# Substitutions in a minibinder against a molybdate transport regulator

The target is a bacterial molybdate transport system regulatory protein, and the site addressed here is a largely helical surface that mixes aromatic and charged side chains. All structures and binding effects below are computed, not measured.

Target sequence: MNTIRIRSKIWLEVDGEPFLGDGRYHMLTAIERCGSINGAAKVLGISYRKIWAQLQAMEEHAPFKLLERRTGGIGGGETKLTPAIQDLLRHYQLLRKQVNQAADLGFKEIYIP

Starting sequence of the 88-residue minibinder: GVEKMLKEFEKKYGKVSDEEFDKELNKLSQRQRRILYRQNKLVSGKNLTKLESMKKAYKYAKKHAHSKKELETLMILFYIMQFAEVAQ

The two are predicted to dock like this:
Amino acid sequence: MNTIRIRSKIWLEVDGEPFLGDGRYHMLTAIERCGSINGAAKVLGISYRKIWAQLQAMEEHAPFKLLERRTGGIGGGETKLTPAIQDLLRHYQLLRKQVNQAADLGFKEIYIP
Amino acid sequence: GVEKMLKEFEKKYGKVSDEEFDKELNKLSQRQRRILYRQNKLVSGKNLTKLESMKKAYKYAKKHAHSKKELETLMILFYIMQFAEVAQ
């Protein structure tokens, strides 16, 4: 039997502007996993240009540095997330889970099939 | 003008690989990357012709670029980002 469930959508803001939600969370984790923006684009199946634009949008309002790049070298540089954004991603995921749990409980209390 | 610029860019920059584009973007300062981002934001999600987009981007970049060379570079990268095909 199929059941109706609630899911939540949250995002963090900086100075009233959207900063980090599910889409950007997945983008940043892909960059970290691949070690490059180009690699992340291929894995996610979206254009490099779109990822670049999203990163610049974040950097417009970011209270800390997002990426560390190793310059030069054969085969290009390696891109890593800074500790600050890694920490925020971890907290975002925890908050996402907690909100979904709270929504699940609230939905059970209200929705009577 | 901007019409001549568009015709020139269509001829020269019709296809650009992501690797070439990334290389050029990495040469930009943070200030220059912000200008390029804002050029793109001005036209994003709008129903504009290529020429209209180029004109808006040009007006913005001309106000903020420190030289003619910088203005040209920002316009080339704007064009590639918005309109160029991705070379394989």
């Amino acid at each position: 039997m199929n059941t109706i469930r609630i899911r939540s959508k949250i995002w963090l803001e900086v100075d009233g502007e959207p900063f980090l939600g599910d889409g950007r969370y997945h983008m940043l984790t892909a960059i970290e996993r691949c070690g490059s923006i180009n690699g992340a684009a291929k894995v996610l199946g979206i254009s490099y240009r779109k990822i670049w634009a999203q990163l610049q949008a974040m950097e417009e309002h970011a209270p800390f540095k997002l990426l560390e790049r190793r310059t030069g070298g054969i085969g290009g540089g390696e891109t890593k997330l800074t500790p600050a954004i890694q920490d925020l991603l971890r907290h975002y995921q925890l908050l996402r889970k907690q909100v979904n749990q709270a929504a699940d409980l609230g939905f059970k209390e209200i929705y009577i099939p | 003008g901007v019409e001549k610029m568009l015709k020139e860019f269509e001829k020269k920059y019709g296809k650009v690989s992501d690797e070439e584009f990334d290389k050029e973007l990495n040469k930009l300062s943070q200030r220059q990357r912000r200008i390029l981002y804002r050029q793109n934001k001005l036209v994003s999600g709008k129903n504009l012709t290529k020429l209209e987009s180029m004109k808006k981007a040009y007006k913005y970049a001309k106000k903020h670029a420190h030289s003619k060379k910088e203005l040209e570079t920002l316009m080339i990268l704007f064009y590639i980002m918005q309109f160029a095909e991705v070379a394989q």

In the starting model, binder helix 2 lies against target Tyr48, Arg49 and Trp52 and makes polar contacts with Arg69. Helix 3 meets target Trp52, Gln56, Ala57 and Glu60, while helix 5 sits by Arg49, Trp52 and Ala53. Each variant is built on, and compared with, the best design so far, called the template.

## Leu25Ala

With Leu25Ala in place, predicted binding rises. Leu25, in binder helix 2, rests against target Tyr48 and Trp52, whereas alanine reaches only Trp52. Binder Phe21 gains contact with target Trp52, Arg34 with target Glu60, and Lys41 forms a salt bridge to target Glu17, although binder Asn26 loses its hydrogen bond to Arg69. The smaller side chain may let its neighbours settle differently. This variant becomes the template.

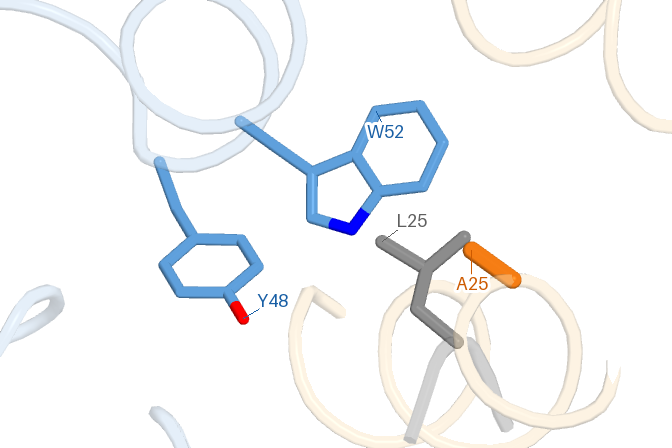
Leu25Ala beside target Tyr48 and Trp52, with the old side chain in gray, the new one in orange and target residues in blue. Each close-up shows one of several predicted models, with close polar atoms joined by dashes; a bond that most other predictions lack is treated as absent in the text.

## Asp18Leu + Asn26Trp

Asp18Leu + Asn26Trp is predicted to bind more loosely than the template. Both positions are in helix 2. Leu18 touches target Asn38 and Tyr48 but cannot keep the aspartate's salt bridge to Arg49. Trp26 replaces a marginal contact with packing against target Ile37, Trp52, Leu55, Glu59 and Leu67, and the binder shifts. The added packing apparently fails to offset what is lost around target Arg49, and the template is retained.

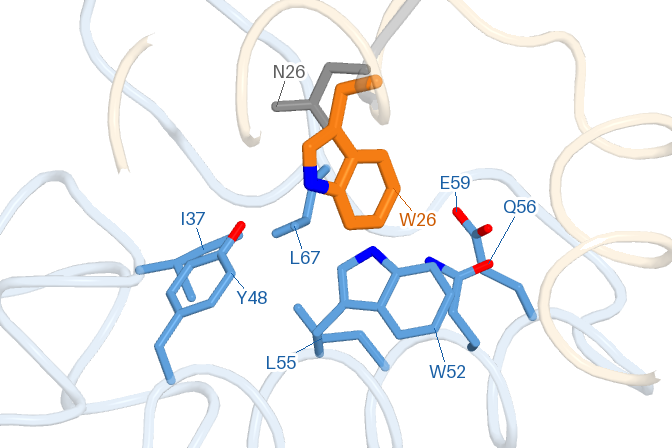
Asn26Trp near target Ile37, Trp52, Leu55, Glu59 and Leu67, with the old binder overlaid on the new pose.

## Phe21Tyr + Lys41Tyr

The computed affinity of Phe21Tyr + Lys41Tyr sinks far below the template's. Binder Phe21 lies among target Tyr48, Arg49 and Trp52, and Lys41 in helix 3 pairs with target Glu17. The variant cannot be placed reliably, so its contacts are unknown. An extra hydroxyl in a crowded spot, the loss of the lysine's charge, or both could be responsible.

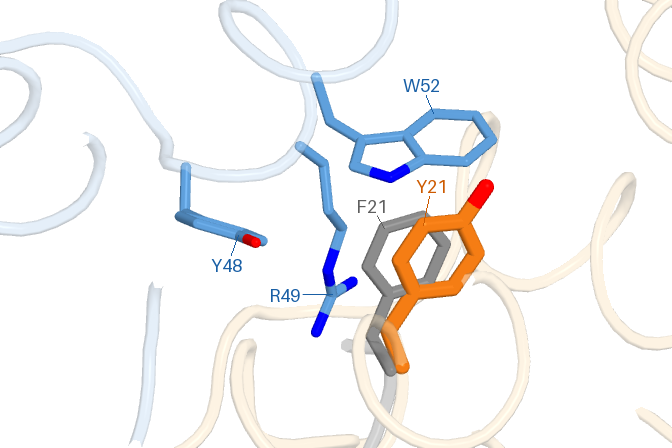
Phe21Tyr overlaid on the earlier pose, with target Tyr48, Arg49 and Trp52.

## Arg33Lys

For Arg33Lys, predicted affinity holds about steady. Arg33 in helix 3 lies along target Trp52 and Gln56, and lysine keeps the Trp52 contact. Both residues offer a long aliphatic stem with a positive tip, which suits an aromatic ring and may explain the tolerance. The template keeps arginine.

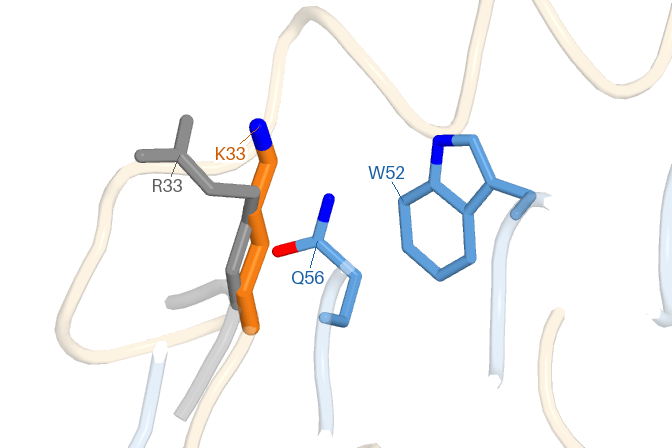
Arg33Lys with target Trp52 and Gln56.

## Arg33Leu + Lys41His

Arg33Leu + Lys41His is judged far worse than the template in modelled binding, and no dependable complex emerges. In helix 3, the pair removes the cation beside target Trp52 and gives target Glu17 a shorter, mostly neutral partner. Either loss could matter.

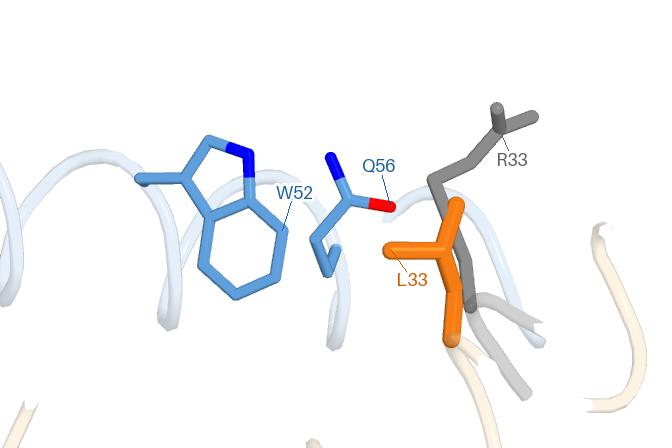
Arg33Leu with target Trp52 and Gln56.

## Ser17Arg + Glu19Asp

With Ser17Arg + Glu19Asp in place, predicted binding falls sharply. In the template, loop residue Ser17 only grazes target Arg49, and Glu19 in helix 2 touches target Ile74. The variant's position on the target is uncertain. A new positive charge near Arg49 may be repelled, and aspartate has less reach than glutamate, but these modest contacts do not clearly explain so large a drop.

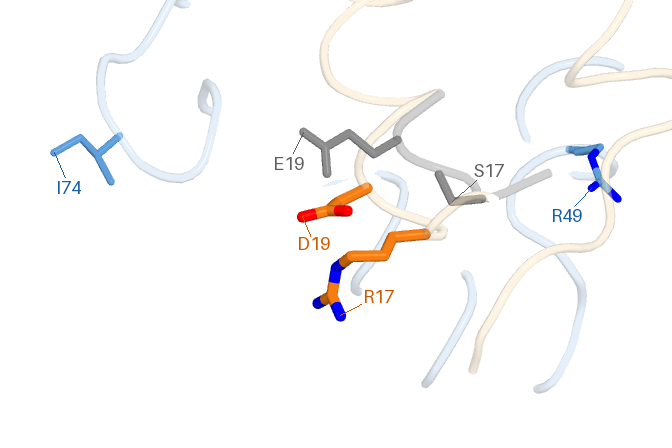
Ser17Arg and Glu19Asp with target Arg49 and Ile74.

## Phe21Leu + Arg33Lys

Phe21Leu + Arg33Lys is predicted to bind far more tightly than the template. Leu21 keeps target Tyr48 but gives up the phenylalanine's contacts with Arg49 and Trp52, while Lys33 retains target Trp52 and Gln56. The binder shifts: Glu19 forms a salt bridge to target Lys42, Asp22 meets target Asn38, and Gln30 hydrogen-bonds to target Gln56. Binder Val16 and Asp18 lose their polar links to target Arg49, and Ala25 draws away from Trp52.

Because Arg33Lys alone is neutral, Phe21Leu is the likelier driver, perhaps by letting helix 2 reseat, although the two may cooperate. Both enter the template.

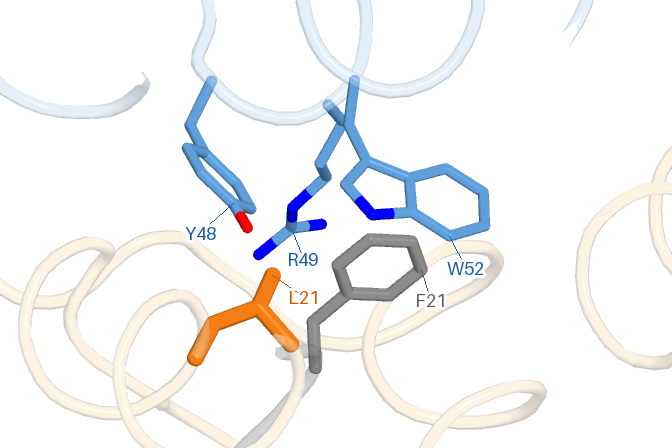
Phe21Leu with target Tyr48, Arg49 and Trp52.

## Leu36Tyr + Ala84Arg

The expected affinity of Leu36Tyr + Ala84Arg drops far below that of the new template. Leu36 in helix 3 presses against target Trp52, and loop residue Ala84 hydrogen-bonds through its backbone to target Arg49. The variant has no trustworthy binding geometry. Tyrosine may crowd the tryptophan, and the new arginine would bring like charges together.

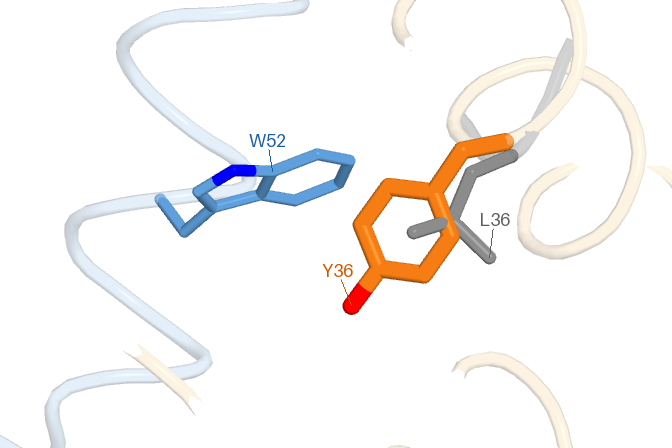
Leu36Tyr overlaid on the earlier pose, with target Trp52.

## Leu36Phe

For Leu36Phe, computed affinity declines steeply, and the binder again lacks a well-defined placement. Phenylalanine is hydrophobic like leucine, so this single substitution points to size and shape. The space beside target Trp52 seems to fit a branched aliphatic side chain but not a rigid ring.

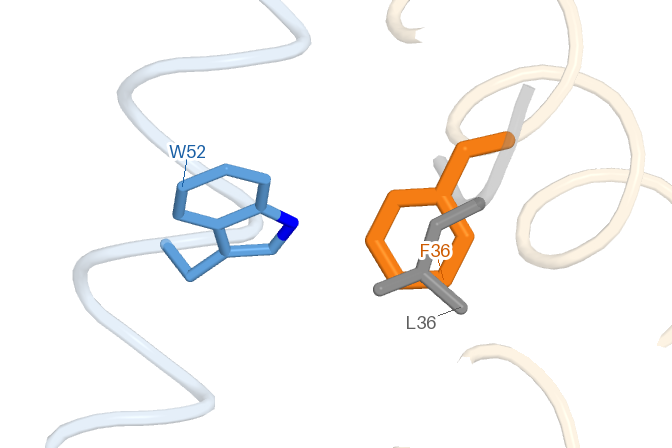
Leu36Phe with target Trp52.

## Leu21Tyr + Tyr37Ile

Leu21Tyr + Tyr37Ile rates far worse than the template in predicted binding. Binder Leu21 contacts target Tyr48, and Tyr37 in helix 3 spans target Trp52, Gln56, Ala57 and Glu60. The new contacts cannot be modelled with confidence. Isoleucine probably covers less of that surface, and a ring at position 21 may undo the reseating of helix 2.

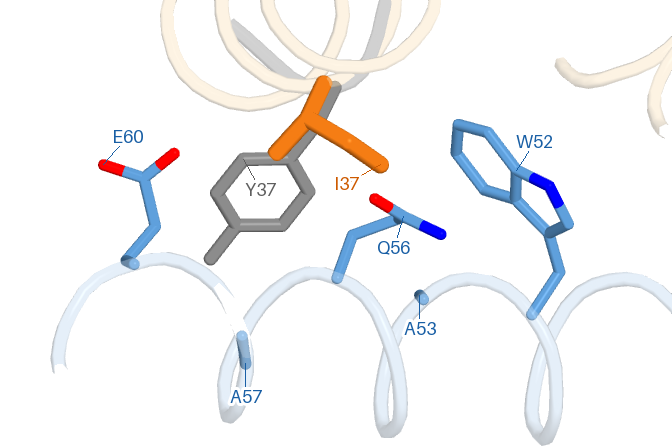
Tyr37Ile overlaid on the earlier pose, with target Trp52, Ala53, Gln56, Ala57 and Glu60.

## Tyr37Thr + Glu85Arg

With Tyr37Thr + Glu85Arg in place, modelled binding falls a long way, and no convincing arrangement is found. Threonine is likely too short to replace the broad contact of binder Tyr37. Loop residue Glu85 only brushes target Arg49, but reversing its charge could add repulsion. The two effects cannot be separated.

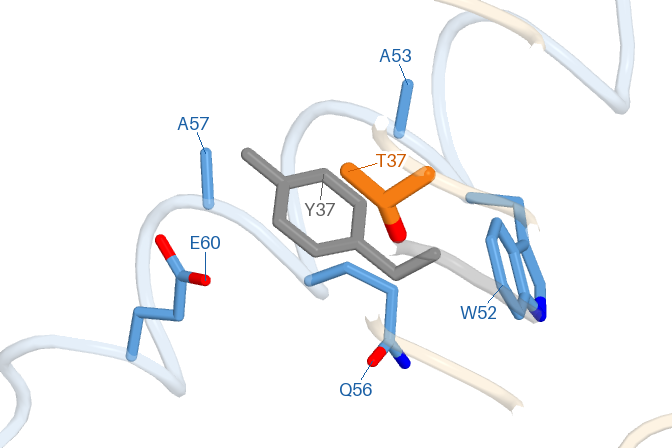
Tyr37Thr with target Trp52, Ala53, Gln56, Ala57 and Glu60.

## Gln30Gly + Met81Ser

Gln30Gly + Met81Ser is expected to bind far more loosely than the template, and its docking is unresolved. Glycine removes the side chain that hydrogen-bonds to target Gln56 and may destabilize helix 3. In helix 5, serine replaces a flexible, nonpolar partner of target Trp52 with a short polar one.

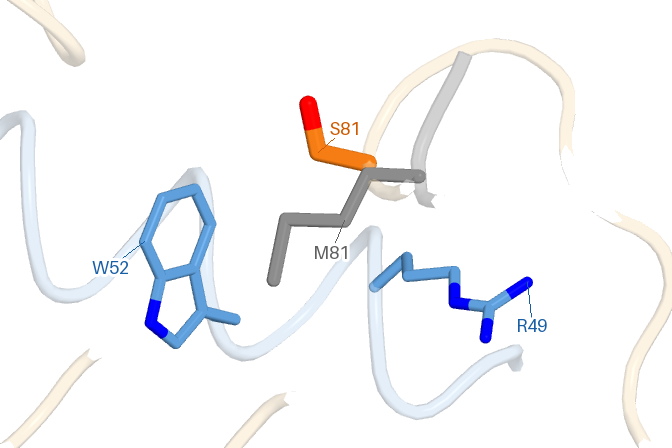
Met81Ser with target Arg49 and Trp52.

## Ala25Leu

The predicted affinity of Ala25Leu stays about level with the template's. Ala25 now scarcely reaches target Tyr48 and Trp52. Restoring leucine recovers both contacts, and binder Met81 also meets target Arg49, without evident benefit. The earlier advantage of alanine therefore seems to depend on context, possibly on the bulky Phe21 one helical turn away. The template keeps Ala25.

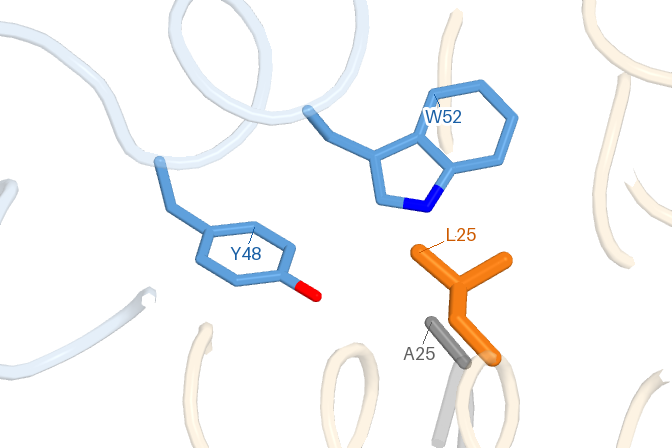
Ala25Leu with target Tyr48 and Trp52.

## Asn40Ile + Ile80Trp

For Asn40Ile + Ile80Trp, predicted affinity improves. Position 40 in helix 3 remains at the fringe of target Trp52, and position 80 in helix 5 keeps its backbone hydrogen bond to target Arg49. Binder Gln30 loses its hydrogen bond to target Gln56. These contacts do not explain the gain, though better packing within the binder is one possibility. Both substitutions are carried forward.

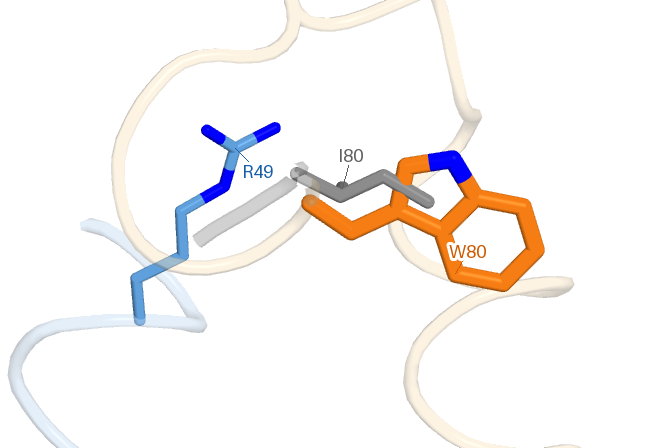
Ile80Trp with target Arg49.

## Glu19Thr + Asp22Tyr

Glu19Thr + Asp22Tyr is judged far worse than the template in computed binding. Thr19 touches target Arg69 in place of the salt bridge to Lys42. Tyr22 reaches target Ile37 and Leu67, giving up the aspartate's contact with Asn38 and hydrogen bond to Tyr48. The binder moves, and its Tyr37 loses target Trp52. The acidic pair probably helps hold helix 2 in register, a role the new packing does not fill.

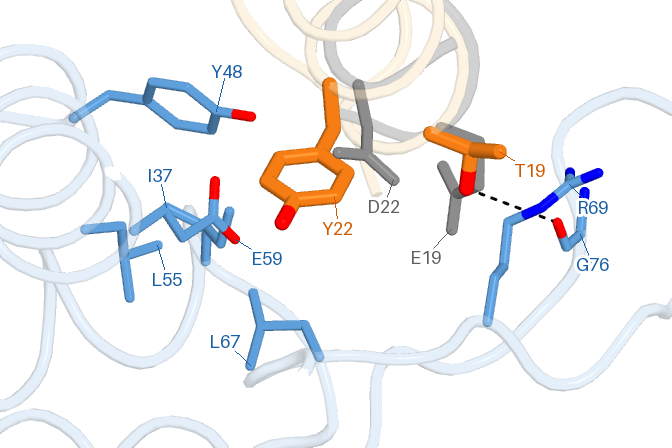
Glu19Thr and Asp22Tyr near target Ile37, Tyr48, Leu67 and Arg69, with the old binder overlaid on the new pose.

## Ala25Arg + Leu36Tyr

With Ala25Arg + Leu36Tyr in place, predicted binding falls heavily, leaving no reliable model of the complex. Arginine adds length and charge near target Tyr48 and Trp52, and tyrosine again puts a ring where Leu36 meets Trp52. The result matches the other aromatic substitutions at position 36, so it says little about Arg25 itself.

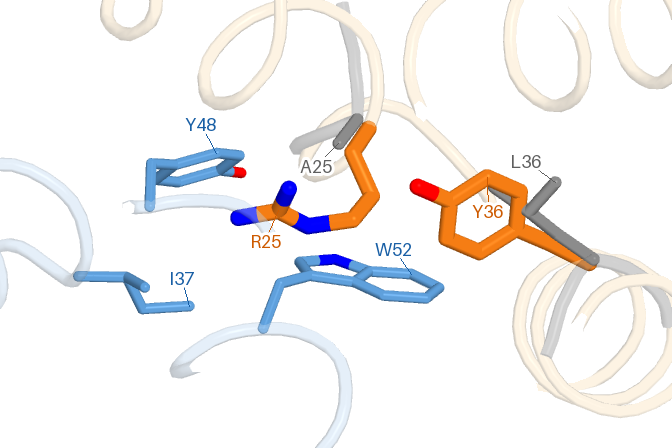
Ala25Arg and Leu36Tyr overlaid on the earlier pose, with target Ile37, Tyr48 and Trp52.

## Leu21Arg

Leu21Arg is predicted to bind far more weakly than the template. In this template Leu21 contacts target Tyr48 and Arg49, whereas arginine keeps only Tyr48. Binder Asp18 moves from target Tyr48 to Asn38 and Lys42, and binder Trp80 loses its backbone hydrogen bond to Arg49. A positive charge so close to target Arg49 plausibly disturbs that residue and the contacts around it. Leu21 is retained.

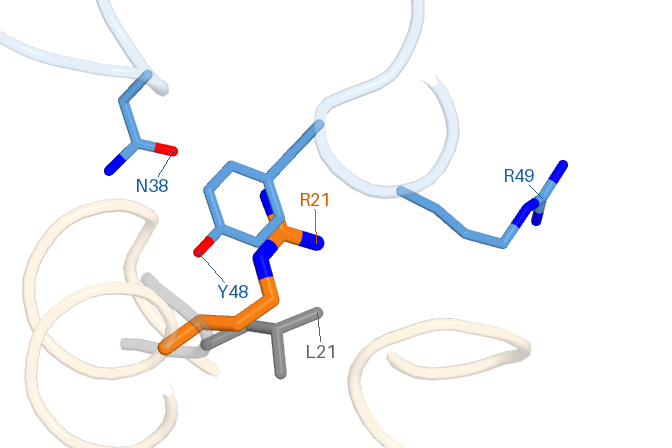
Leu21Arg with target Asn38, Tyr48 and Arg49.

## The resulting design and the target's preferences

The best design overall carries Phe21Leu + Leu25Ala + Arg33Lys + Asn40Ile + Ile80Trp. Its predicted binding is far better than that of the starting design, and its interface is modelled with confidence.

Final sequence: GVEKMLKEFEKKYGKVSDEELDKEANKLSQRQKRILYRQIKLVSGKNLTKLESMKKAYKYAKKHAHSKKELETLMILFYWMQFAEVAQ

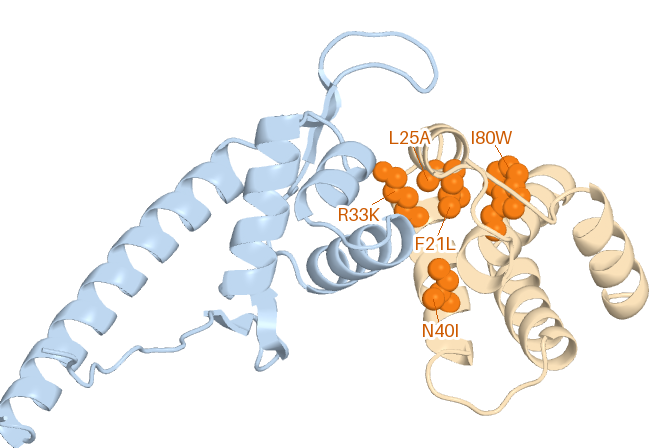
The final complex, with the target in pale blue, the binder in pale orange and the side chains that differ from the start as orange spheres.

The predictions favor a binder that surrounds target Trp52 with Lys33, Leu36, Tyr37 and Met81. Position 36 prefers leucine to an aromatic ring, and position 33 accepts either lysine or arginine. A broad aromatic residue at 37 and a long nonpolar one at 81 appear worth keeping, though that evidence comes from paired substitutions.

Beside target Tyr48 and Arg49, the models favor a medium-sized, uncharged aliphatic residue at binder position 21. In that setting, position 25 takes alanine or leucine. Ile40 and Trp80 are favored as a pair, for reasons the interface does not reveal.

Polar contacts frame this core. Binder Glu19 pairs with target Lys42, Asp22 hydrogen-bonds to target Tyr48, Arg34 and Arg38 pair with target Glu60, and the backbone at positions 80 and 84 holds target Arg49.

The predictions argue against rings at binder positions 21 and 36, new positive charge near target Arg49, and trading established salt bridges or hydrogen bonds for bulky hydrophobic contacts toward target Ile37 and Leu67.